A helical surface crowded with arginine poses an awkward chemical problem. Each arginine ends in a positive charge that needs water or a polar partner, yet it carries that charge on a long, partly greasy stem, and a binder has to accommodate both. That was the problem set by a MIF4G domain-containing protein from Strongyloidea, and the binder was the Fv fragment of an antibody.

The target sequence was: MSCLQTNSSGIALSSCVLALLLNDYRNRLEVRRRSRLMFRNSVKALFEMYVTFLQIDSCVAKCLVKPMFQCLDVLVDNNPDSDDLVTMGVLMTDHGATLNNINSYLMDRLVVKMRSKICSDDEQMNGYIRRIFLHVLDLWAFGWNELTIPESLTMTYPTVEHKESPPPERKKHVVKKEFGSKESVV

The starting heavy and light chains were: VH: QVQLQQSGAELMNPGASVKISCKSTGYTFKNLTIEWVKQRPGHGLEWMGEIELESSFTNHNEKFKGKAIFTADASSNTAYMELSSLTSEDSAVYYCARMVVLDTDADDYWGQGTLVTVSA VL: DVLMTQTPLSLPVSLGDQASISCRSSQTLEDDNDQTYLEWYLQKPGQSPKLLIYKASNRFSGVPDRVSGSGSGTDFTLKISRVEAEDLGVYYCFQLFQEPFTFGGGTKLEIK

In silico complex, binder last:
């Protein structure tokens, strides 16, 4: 809040939206208990506002950093459902490089929690979410650079909402095939 | 004005099951989580758990897992709680409620309560 | 589970008296952002509970000024500065910091 200011007509409207968004952040657990969808949408809006204000007023953008990290932590670590985990993974994919440059310590803590979720028997986890999380871990391990992914890893689960279609023909367990280039240990 | 209307009182035999309804009327309820609260005669209030109507996501008090099942029908704005294997300890008034309050809310909302009596 | 202990169990008063009800939690109800997840409810005879106080000290809409909440950490107090007939009933504290959410045992405010 201390970074909020208005000094143009666009900033005056953005200040009102920002104030509403920060109020939702302050009450994030109550918002989430009422509706997880509303919470997820408020987190997405928070990230969009950060990107917007980075272009307009970096002081305002800076005030959004702690909320962004705290909301990601809720999505991965506070009794998440599958949609929370998808949202978390997508936001980390889209914004991970930026977040890491801001605070690599907090980023590392989130990555540890994502790694723990991949290894868990949590019923909310599925193969689709594990692939998203593994992609984030690969990005994190290689400095958030776009990776060249073997074809066998990209063909199985490309954000599919209907049924999964494993490759119709596969030669599993051959030297370089379906087992990706992910780090040997995480 | 939002109202939570519960189904009527039930007299049940031991071992039976009962399903209590809680219908929301008034406004749109896309953003509604319904909580269930038990009150035995002469005892205090116990939070049993909650269900988000739109997603059917539930949180249970572990004490009532296996005893109570929460379901929802978002199209009719109705939450349900089913109690199974009824015993005399299940004789109580059961409330549904919207207890989660935000700064902009005018009120909390409680159903009128549903008395369940399990015969000895 | 978080244990919520209310005292007294029964509080007989005369109309116009001040009343004070205590609630203690077995662990802190404050988060890292100094938010306190403690509520007070009143249940009048034959009625459903109604919210009085949220976040330990904020009066909910329609609650008269004579009803106030205070406290932090593990120790909380509800005060009624001048008891009126409409204040009679059972008061419950309720924590919503850690699942399962739990009520205190209740305090019956009644006429001497």

Residues were numbered sequentially along each chain, with no antibody numbering scheme. Every structure and outcome here was computed, and none was confirmed by experiment. Each round was compared with the template, meaning the best design up to that point.

We began with alanine in place of light Phe101, and the predicted verdict was reduced binding. The phenylalanine had rested against the target's Arg33, and the variant could not be placed reliably on the target. A methyl group presumably could not replace the broad face that a ring offers an arginine. The starting design remained the template.

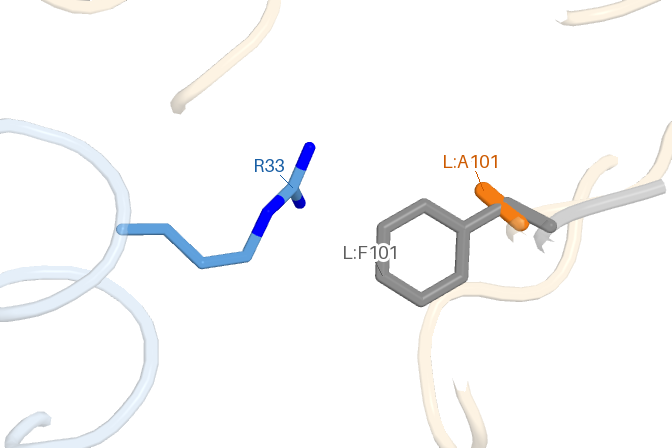
Alanine in place of light Phe101, laid onto the earlier pose near target Arg33, with the old side chain gray, the new one orange and the target's residues blue. Each close-up shows one of several predicted models, with close polar atoms joined by dashes; some don't hold up in repeat predictions, and the text doesn't count them.

Round two put glutamine in place of heavy Thr33, and predicted affinity was compromised. The threonine had hydrogen bonded to the target backbone at Arg33 and Arg34 and packed against Arg34. No dependable pose emerged for the variant, perhaps because glutamine was too long for a position so near the target's main chain. The mutation was dropped.

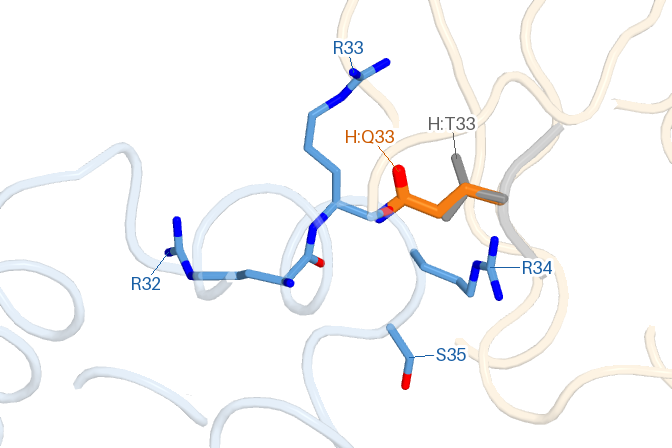
Glutamine in place of heavy Thr33, laid onto the earlier pose beside target Arg33 and Arg34.

Next came threonine in place of heavy Lys30 and tryptophan in place of heavy Arg98, probably a worse binder by the prediction. Lys30 had no stable contact, while Arg98 had lain against the target's Arg34, positive charge beside positive charge. Removing that repulsion might have been expected to help, but the pose became uncertain, and the contacts did not say why. Neither mutation was kept.

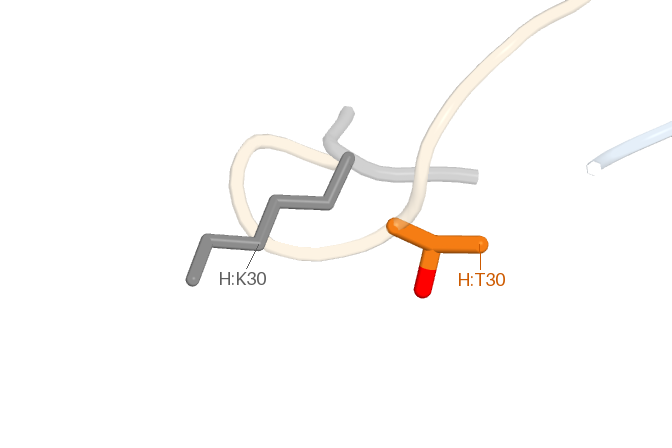
Threonine in place of heavy Lys30, laid onto the earlier pose, with no target residue near enough to draw.

For glutamine in place of heavy Glu52 and tyrosine in place of light Leu96, the computed verdict was improved binding. Glu52 had hydrogen bonded to the target's Ser35 and the backbone of Arg36. Glutamine, whose amide can donate hydrogen bonds as well as accept them, reached the backbone of Arg32, Arg33 and Arg36. Leu96 had only grazed target Arg33, whereas the tyrosine packed against target Glu30 and hydrogen bonded to it. Either could have supplied the gain, and both entered the template.

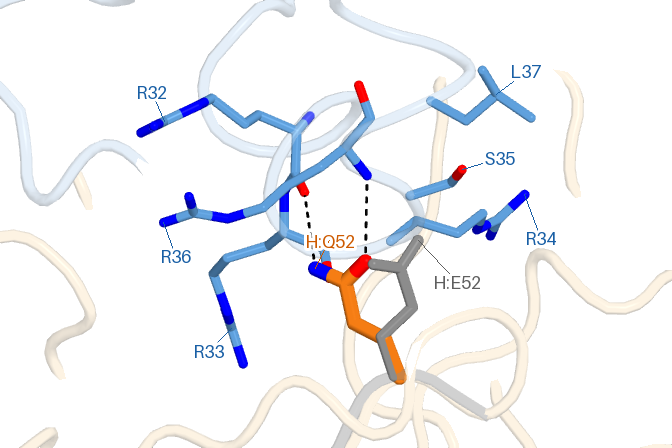
Glutamine in place of heavy Glu52, with the target stretch from Arg32 to Leu37.

Round five tried phenylalanine in place of heavy Leu102 and aspartate in place of light Asn33, and predicted affinity improved. The ring kept the leucine's contacts with target Glu30, Val31 and Arg34 and extended them to Asn27. On the light chain, a hydrogen bond to target Lys66 gave way to salt bridges with Arg28 and Lys66, plus a hydrogen bond and packing with Tyr25. Broader packing and complementary charge were both plausible causes, and the pair was carried forward.

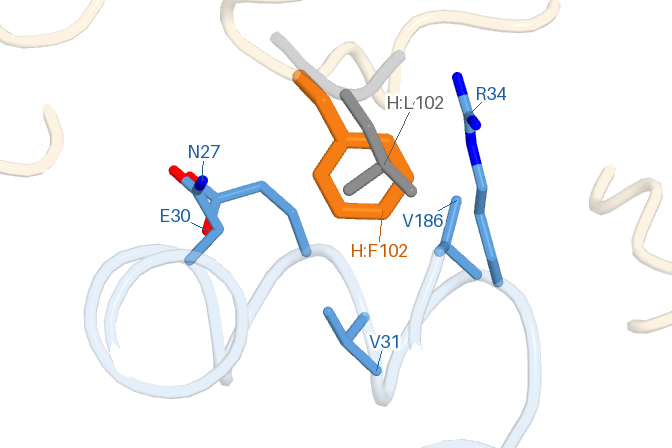
Phenylalanine in place of heavy Leu102, with target Asn27, Glu30, Val31 and Arg34.

Glutamine in place of heavy Val101, together with isoleucine in place of heavy Phe102, was predicted to make a much worse binder. The valine had only brushed target Glu30 and Arg34, but the phenylalanine had covered the patch from Asn27 to Arg34. The variant had no trustworthy pose. Branched isoleucine may have fitted that patch poorly, or glutamine may have disturbed the loop, and the template stayed as it was.

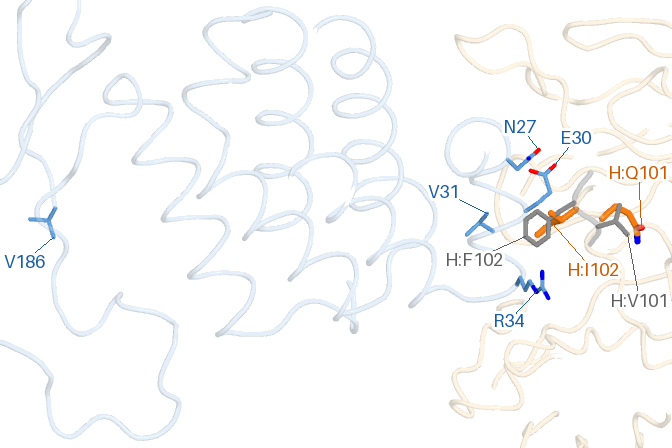
Isoleucine in place of heavy Phe102 and glutamine in place of heavy Val101, with target Asn27, Glu30, Val31 and Arg34.

With tryptophan in place of heavy Phe102 and asparagine in place of light Lys55, the predicted verdict was sharply reduced binding. Lys55 had formed a salt bridge with target Glu30 and a hydrogen bond to Asn27, both also touched by the phenylalanine. Again the pose was unresolved. The larger ring may have crowded this spot, and a short, neutral asparagine could not supply the salt bridge. Both mutations were discarded.

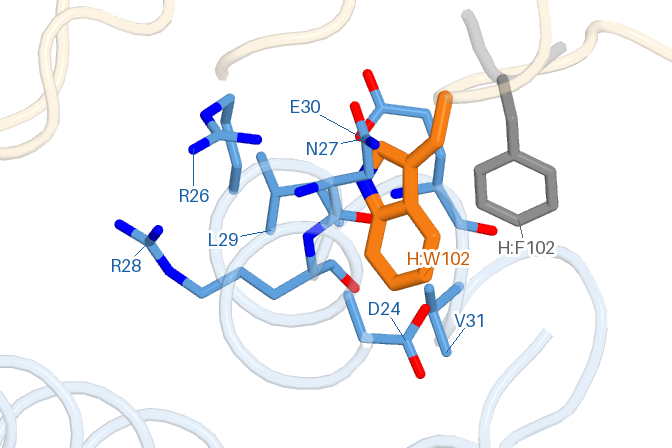
Tryptophan in place of heavy Phe102, laid onto the earlier pose near target Asn27, Glu30 and Val31.

Round eight put tyrosine in place of light Glu99, and predicted affinity was essentially unaltered. The glutamate had scarcely reached target Asn79, and the tyrosine packed against it. Elsewhere, heavy Thr33 gained contact with target Arg34, while heavy Glu50 lost its salt bridge to Arg33. Gains and losses may have cancelled, and the template did not change.

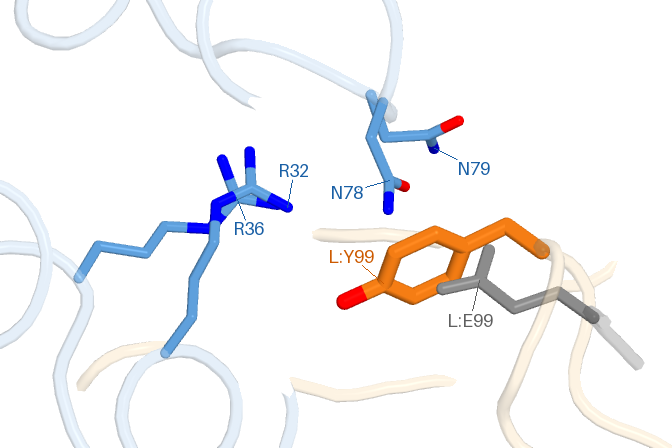
Tyrosine in place of light Glu99, with target Arg36, Asn78 and Asn79.

The same tyrosine in place of light Glu99, now joined by serine in place of heavy Thr33, gave what was probably a better binder in the prediction. The tyrosine again lay against target Asn79. Serine kept the hydrogen bond to the backbone of target Arg33, gave up the one to Arg34 and packed against that residue instead, while light Glu39 gained a salt bridge to Arg33. Since the tyrosine alone had been neutral, the gain pointed to serine, at least in this company. Shedding a methyl group perhaps let the chains settle more comfortably. Both joined the template.

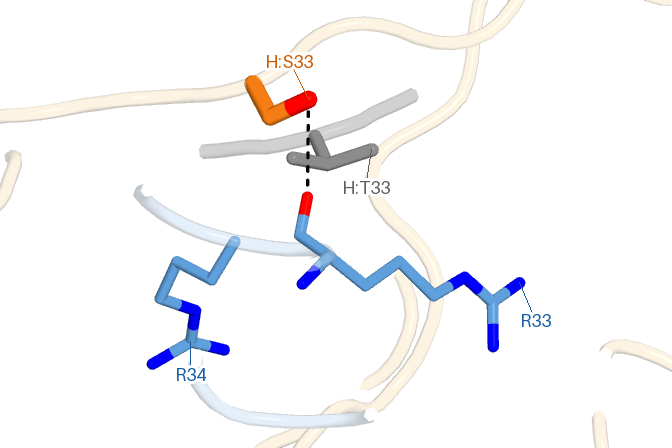
Serine in place of heavy Thr33, with target Arg33 and Arg34.

Then came tyrosine in place of heavy Asn31 and threonine in place of heavy Ser33, and the computed verdict was greatly reduced binding. Asn31 had rested on target Ser35, next to where the serine met Arg33 and Arg34, and the variant found no convincing pose. Earlier templates had tolerated threonine, so suspicion fell on the bulky tyrosine, although it was never tested alone. Neither was retained.

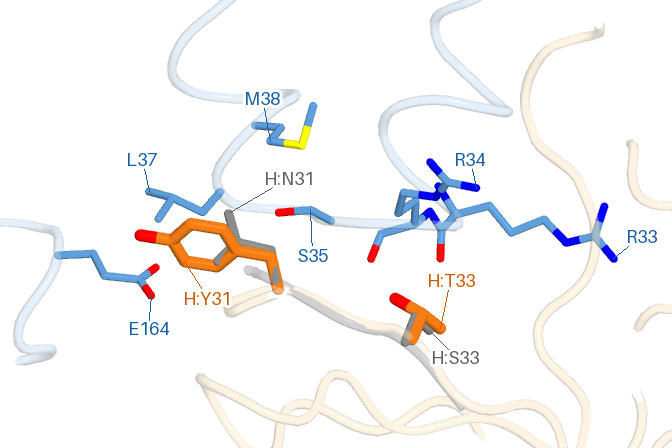
Threonine in place of heavy Ser33 and tyrosine in place of heavy Asn31, laid onto the earlier pose near target Arg33, Arg34, Ser35 and Met38.

Round eleven used tryptophan in place of heavy Leu32 and serine in place of light Asp32, leaving predicted affinity about the same. Tryptophan, like leucine, merely skimmed target Arg34. The aspartate had been in marginal contact with target Lys66 and Gln70, and the serine hydrogen bonded to Gln70 and, through a backbone contact, to Lys66. These bonds brought no evident net benefit, and the template was left alone.

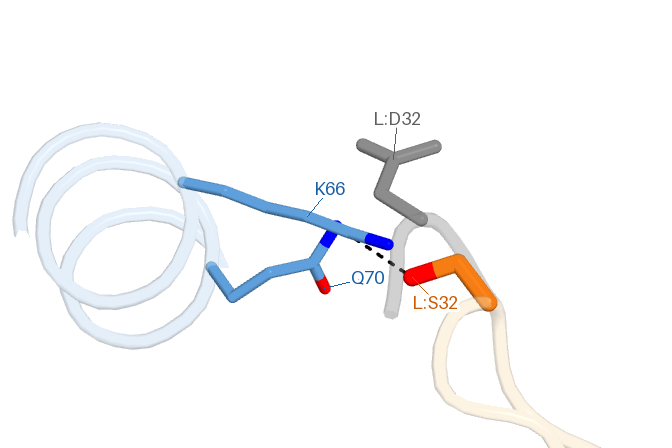
Serine in place of light Asp32, with target Lys66 and Gln70.

Arginine in place of heavy Phe57 was probably a neutral change for predicted binding. The ring had packed against target Arg36 and Asp81. Arginine kept the Asp81 contact and added a salt bridge to Asp83, but it left Arg36, and light Lys55 lost its bridge to target Glu30. It looked like an even trade, and phenylalanine stayed.

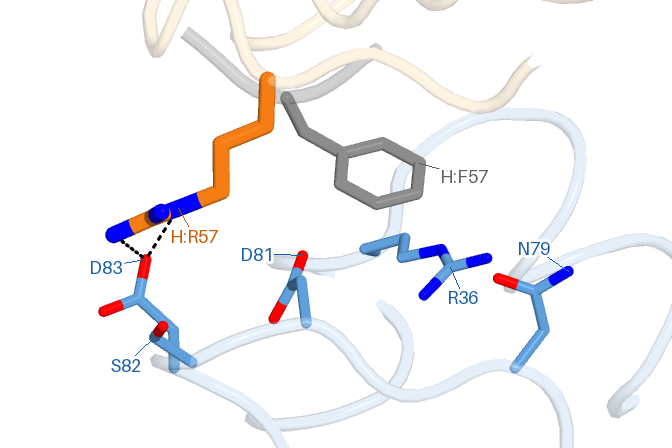
Arginine in place of heavy Phe57, with target Arg36, Asp81 and Asp83.

For tyrosine in place of both heavy Leu32 and heavy Phe57, the predicted verdict was improved binding. Position 32 still hardly touched target Arg34. Tyr57 preserved the packing on target Arg36 and Asp81 and added a hydrogen bond to Arg36. Meanwhile heavy Val100 settled against target Glu30, Arg33 and Arg34, and heavy Arg98 no longer sat close to the like charge of Arg34. The gain could have been direct or indirect, and both tyrosines entered the template.

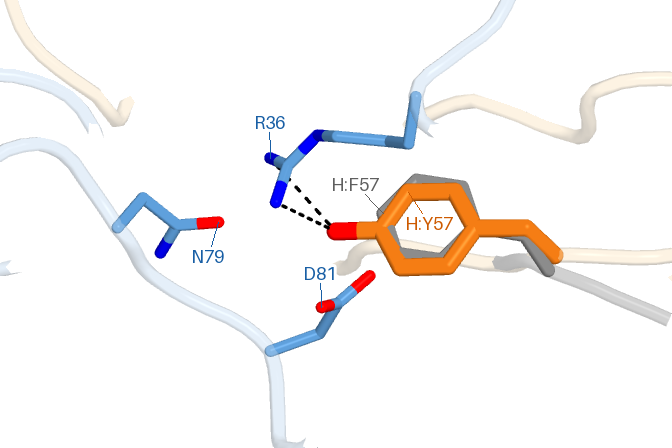
Tyrosine in place of heavy Phe57, with the old binder laid onto the new pose beside target Arg36, Asn79 and Asp81.

Round fourteen put aspartate in place of heavy Ser55 and glycine in place of heavy Asp107, and predicted affinity was roughly unaltered. The serine had made no lasting contact, and the new aspartate just reached target Leu37 and Arg40, while neighbouring heavy Glu54 gained a hydrogen bond to Ser35. Glycine removed the salt bridge from Asp107 to target Arg34, and the one from heavy Asp105 disappeared too. Opposing effects were possible, and the pair was set aside.

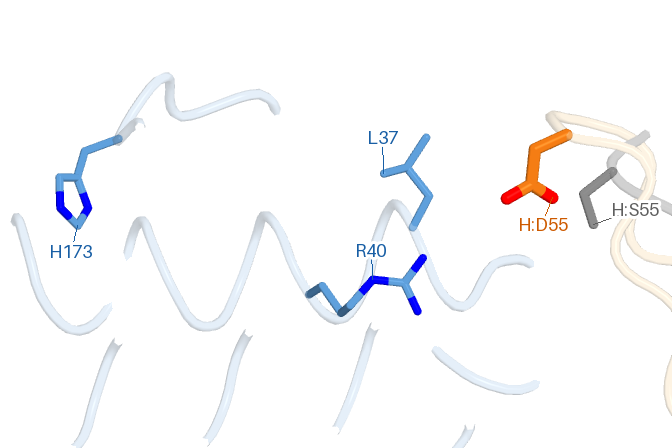
Aspartate in place of heavy Ser55, with target Leu37 and Arg40.

Phenylalanine in place of heavy Tyr27, with glycine in place of heavy Tyr57, came out as probably neutral for predicted binding. Position 27 had no regular target contact either way. Glycine gave up the tyrosine's hold on target Arg36 and Asp81, and heavy Gln52 lost its bonds to the backbone of Arg32 and Arg33. The contacts did not explain why this cost so little, though it cautioned against giving Tyr57 much credit. The template stood.

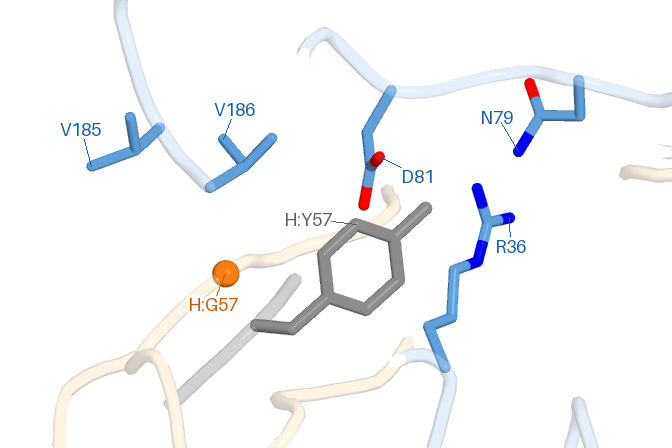
Glycine in place of heavy Tyr57, with target Arg36, Asn79 and Asp81.

With isoleucine in place of heavy Ser33 and histidine in place of light Tyr99, the computed verdict was severely reduced binding. Histidine packed against target Asn79 as tyrosine had. The serine only grazed target Arg33 in this template, whereas isoleucine pressed against Arg33 and Arg34 and made a main-chain hydrogen bond with Arg34. But heavy Gln52 lost its bonds to the backbone of Arg32 and Arg33 and its packing on Ser35. Bulk at heavy position 33 was a plausible culprit, though it was not isolated here, and both mutations were rejected.

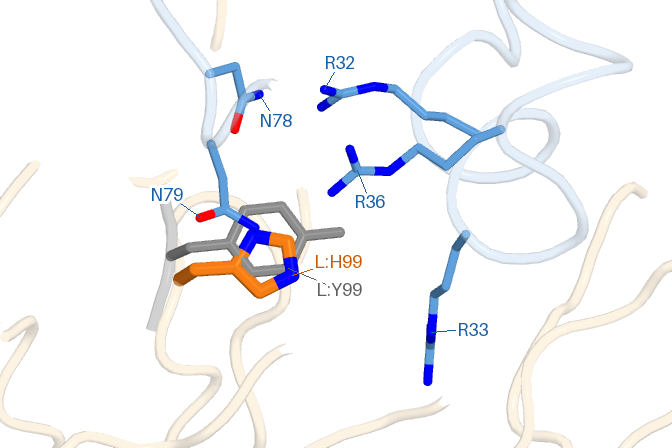
Histidine in place of light Tyr99, with target Arg36, Asn78 and Asn79.

Round seventeen tried aspartate in place of heavy Ser55 on its own, and predicted affinity improved. Where serine had made no steady contact, aspartate only brushed target Leu37, but heavy Glu54 again gained its hydrogen bond to Ser35. The benefit may have come from a shift in the loop or from added negative charge near a basic surface. By comparison, losing heavy Asp107 in round fourteen had apparently cancelled this gain. The mutation was kept.

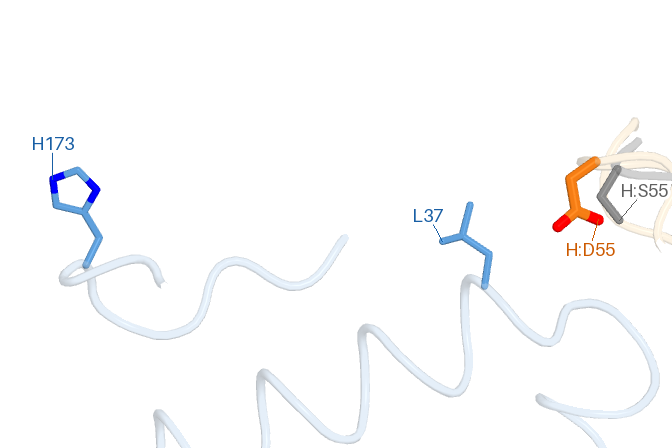
Aspartate in place of heavy Ser55, with target Leu37 and His173.

That design was the best overall, with a confidently modelled interface and far better predicted binding than the start. It carried Tyr32, Ser33, Gln52, Asp55, Tyr57 and Phe102 on the heavy chain, and Asp33, Tyr96 and Tyr99 on the light chain.

Its sequences were: VH: QVQLQQSGAELMNPGASVKISCKSTGYTFKNYSIEWVKQRPGHGLEWMGEIQLEDSYTNHNEKFKGKAIFTADASSNTAYMELSSLTSEDSAVYYCARMVVFDTDADDYWGQGTLVTVSA VL: DVLMTQTPLSLPVSLGDQASISCRSSQTLEDDDDQTYLEWYLQKPGQSPKLLIYKASNRFSGVPDRVSGSGSGTDFTLKISRVEAEDLGVYYCFQYFQYPFTFGGGTKLEIK

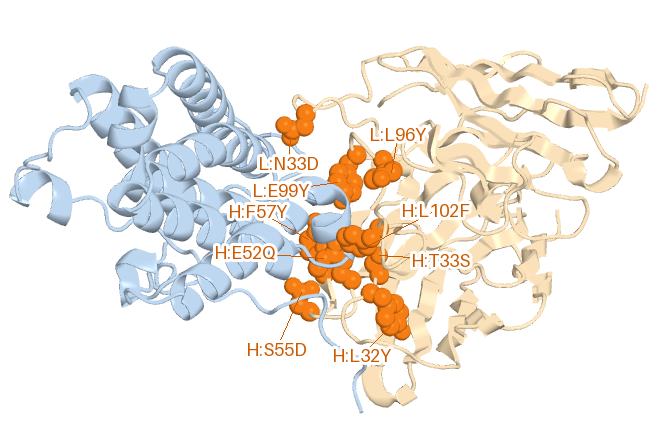
The whole final complex, with the target pale blue, the binder pale orange and the side chains that differ from the start as orange spheres.

So what did this target want? The predictions favored meeting its basic residues with acids: heavy Glu35 for target Arg33, heavy Asp105 and Asp107 for Arg34, and light Asp31 and Asp33 for Arg28, with light Asp33 also reaching Lys66. Aspartate helped at heavy 55 too, at the edge of the site. The target's Glu30 called for the opposite treatment, a positive charge from light Lys55 and a hydroxyl from light Tyr96.

They also favored rings on the helix, with light Phe101 against target Arg33 and heavy Phe102 across Asn27, Glu30, Val31 and Arg34. Along the target backbone from Arg32 to Arg36, the preferred arrangement was a small hydroxyl side chain at heavy 33 and an amide at heavy 52. Heavy 57 was more forgiving. Several of these preferences rested on paired mutations and so remained inferences.

The predictions argued against stripping the ring from light 101, removing the acid at heavy 107, or putting anything larger than threonine at heavy 33. More tentatively, they discouraged bulk at heavy 31 and 98, isoleucine or tryptophan at heavy 102, and losing the charge at light 55.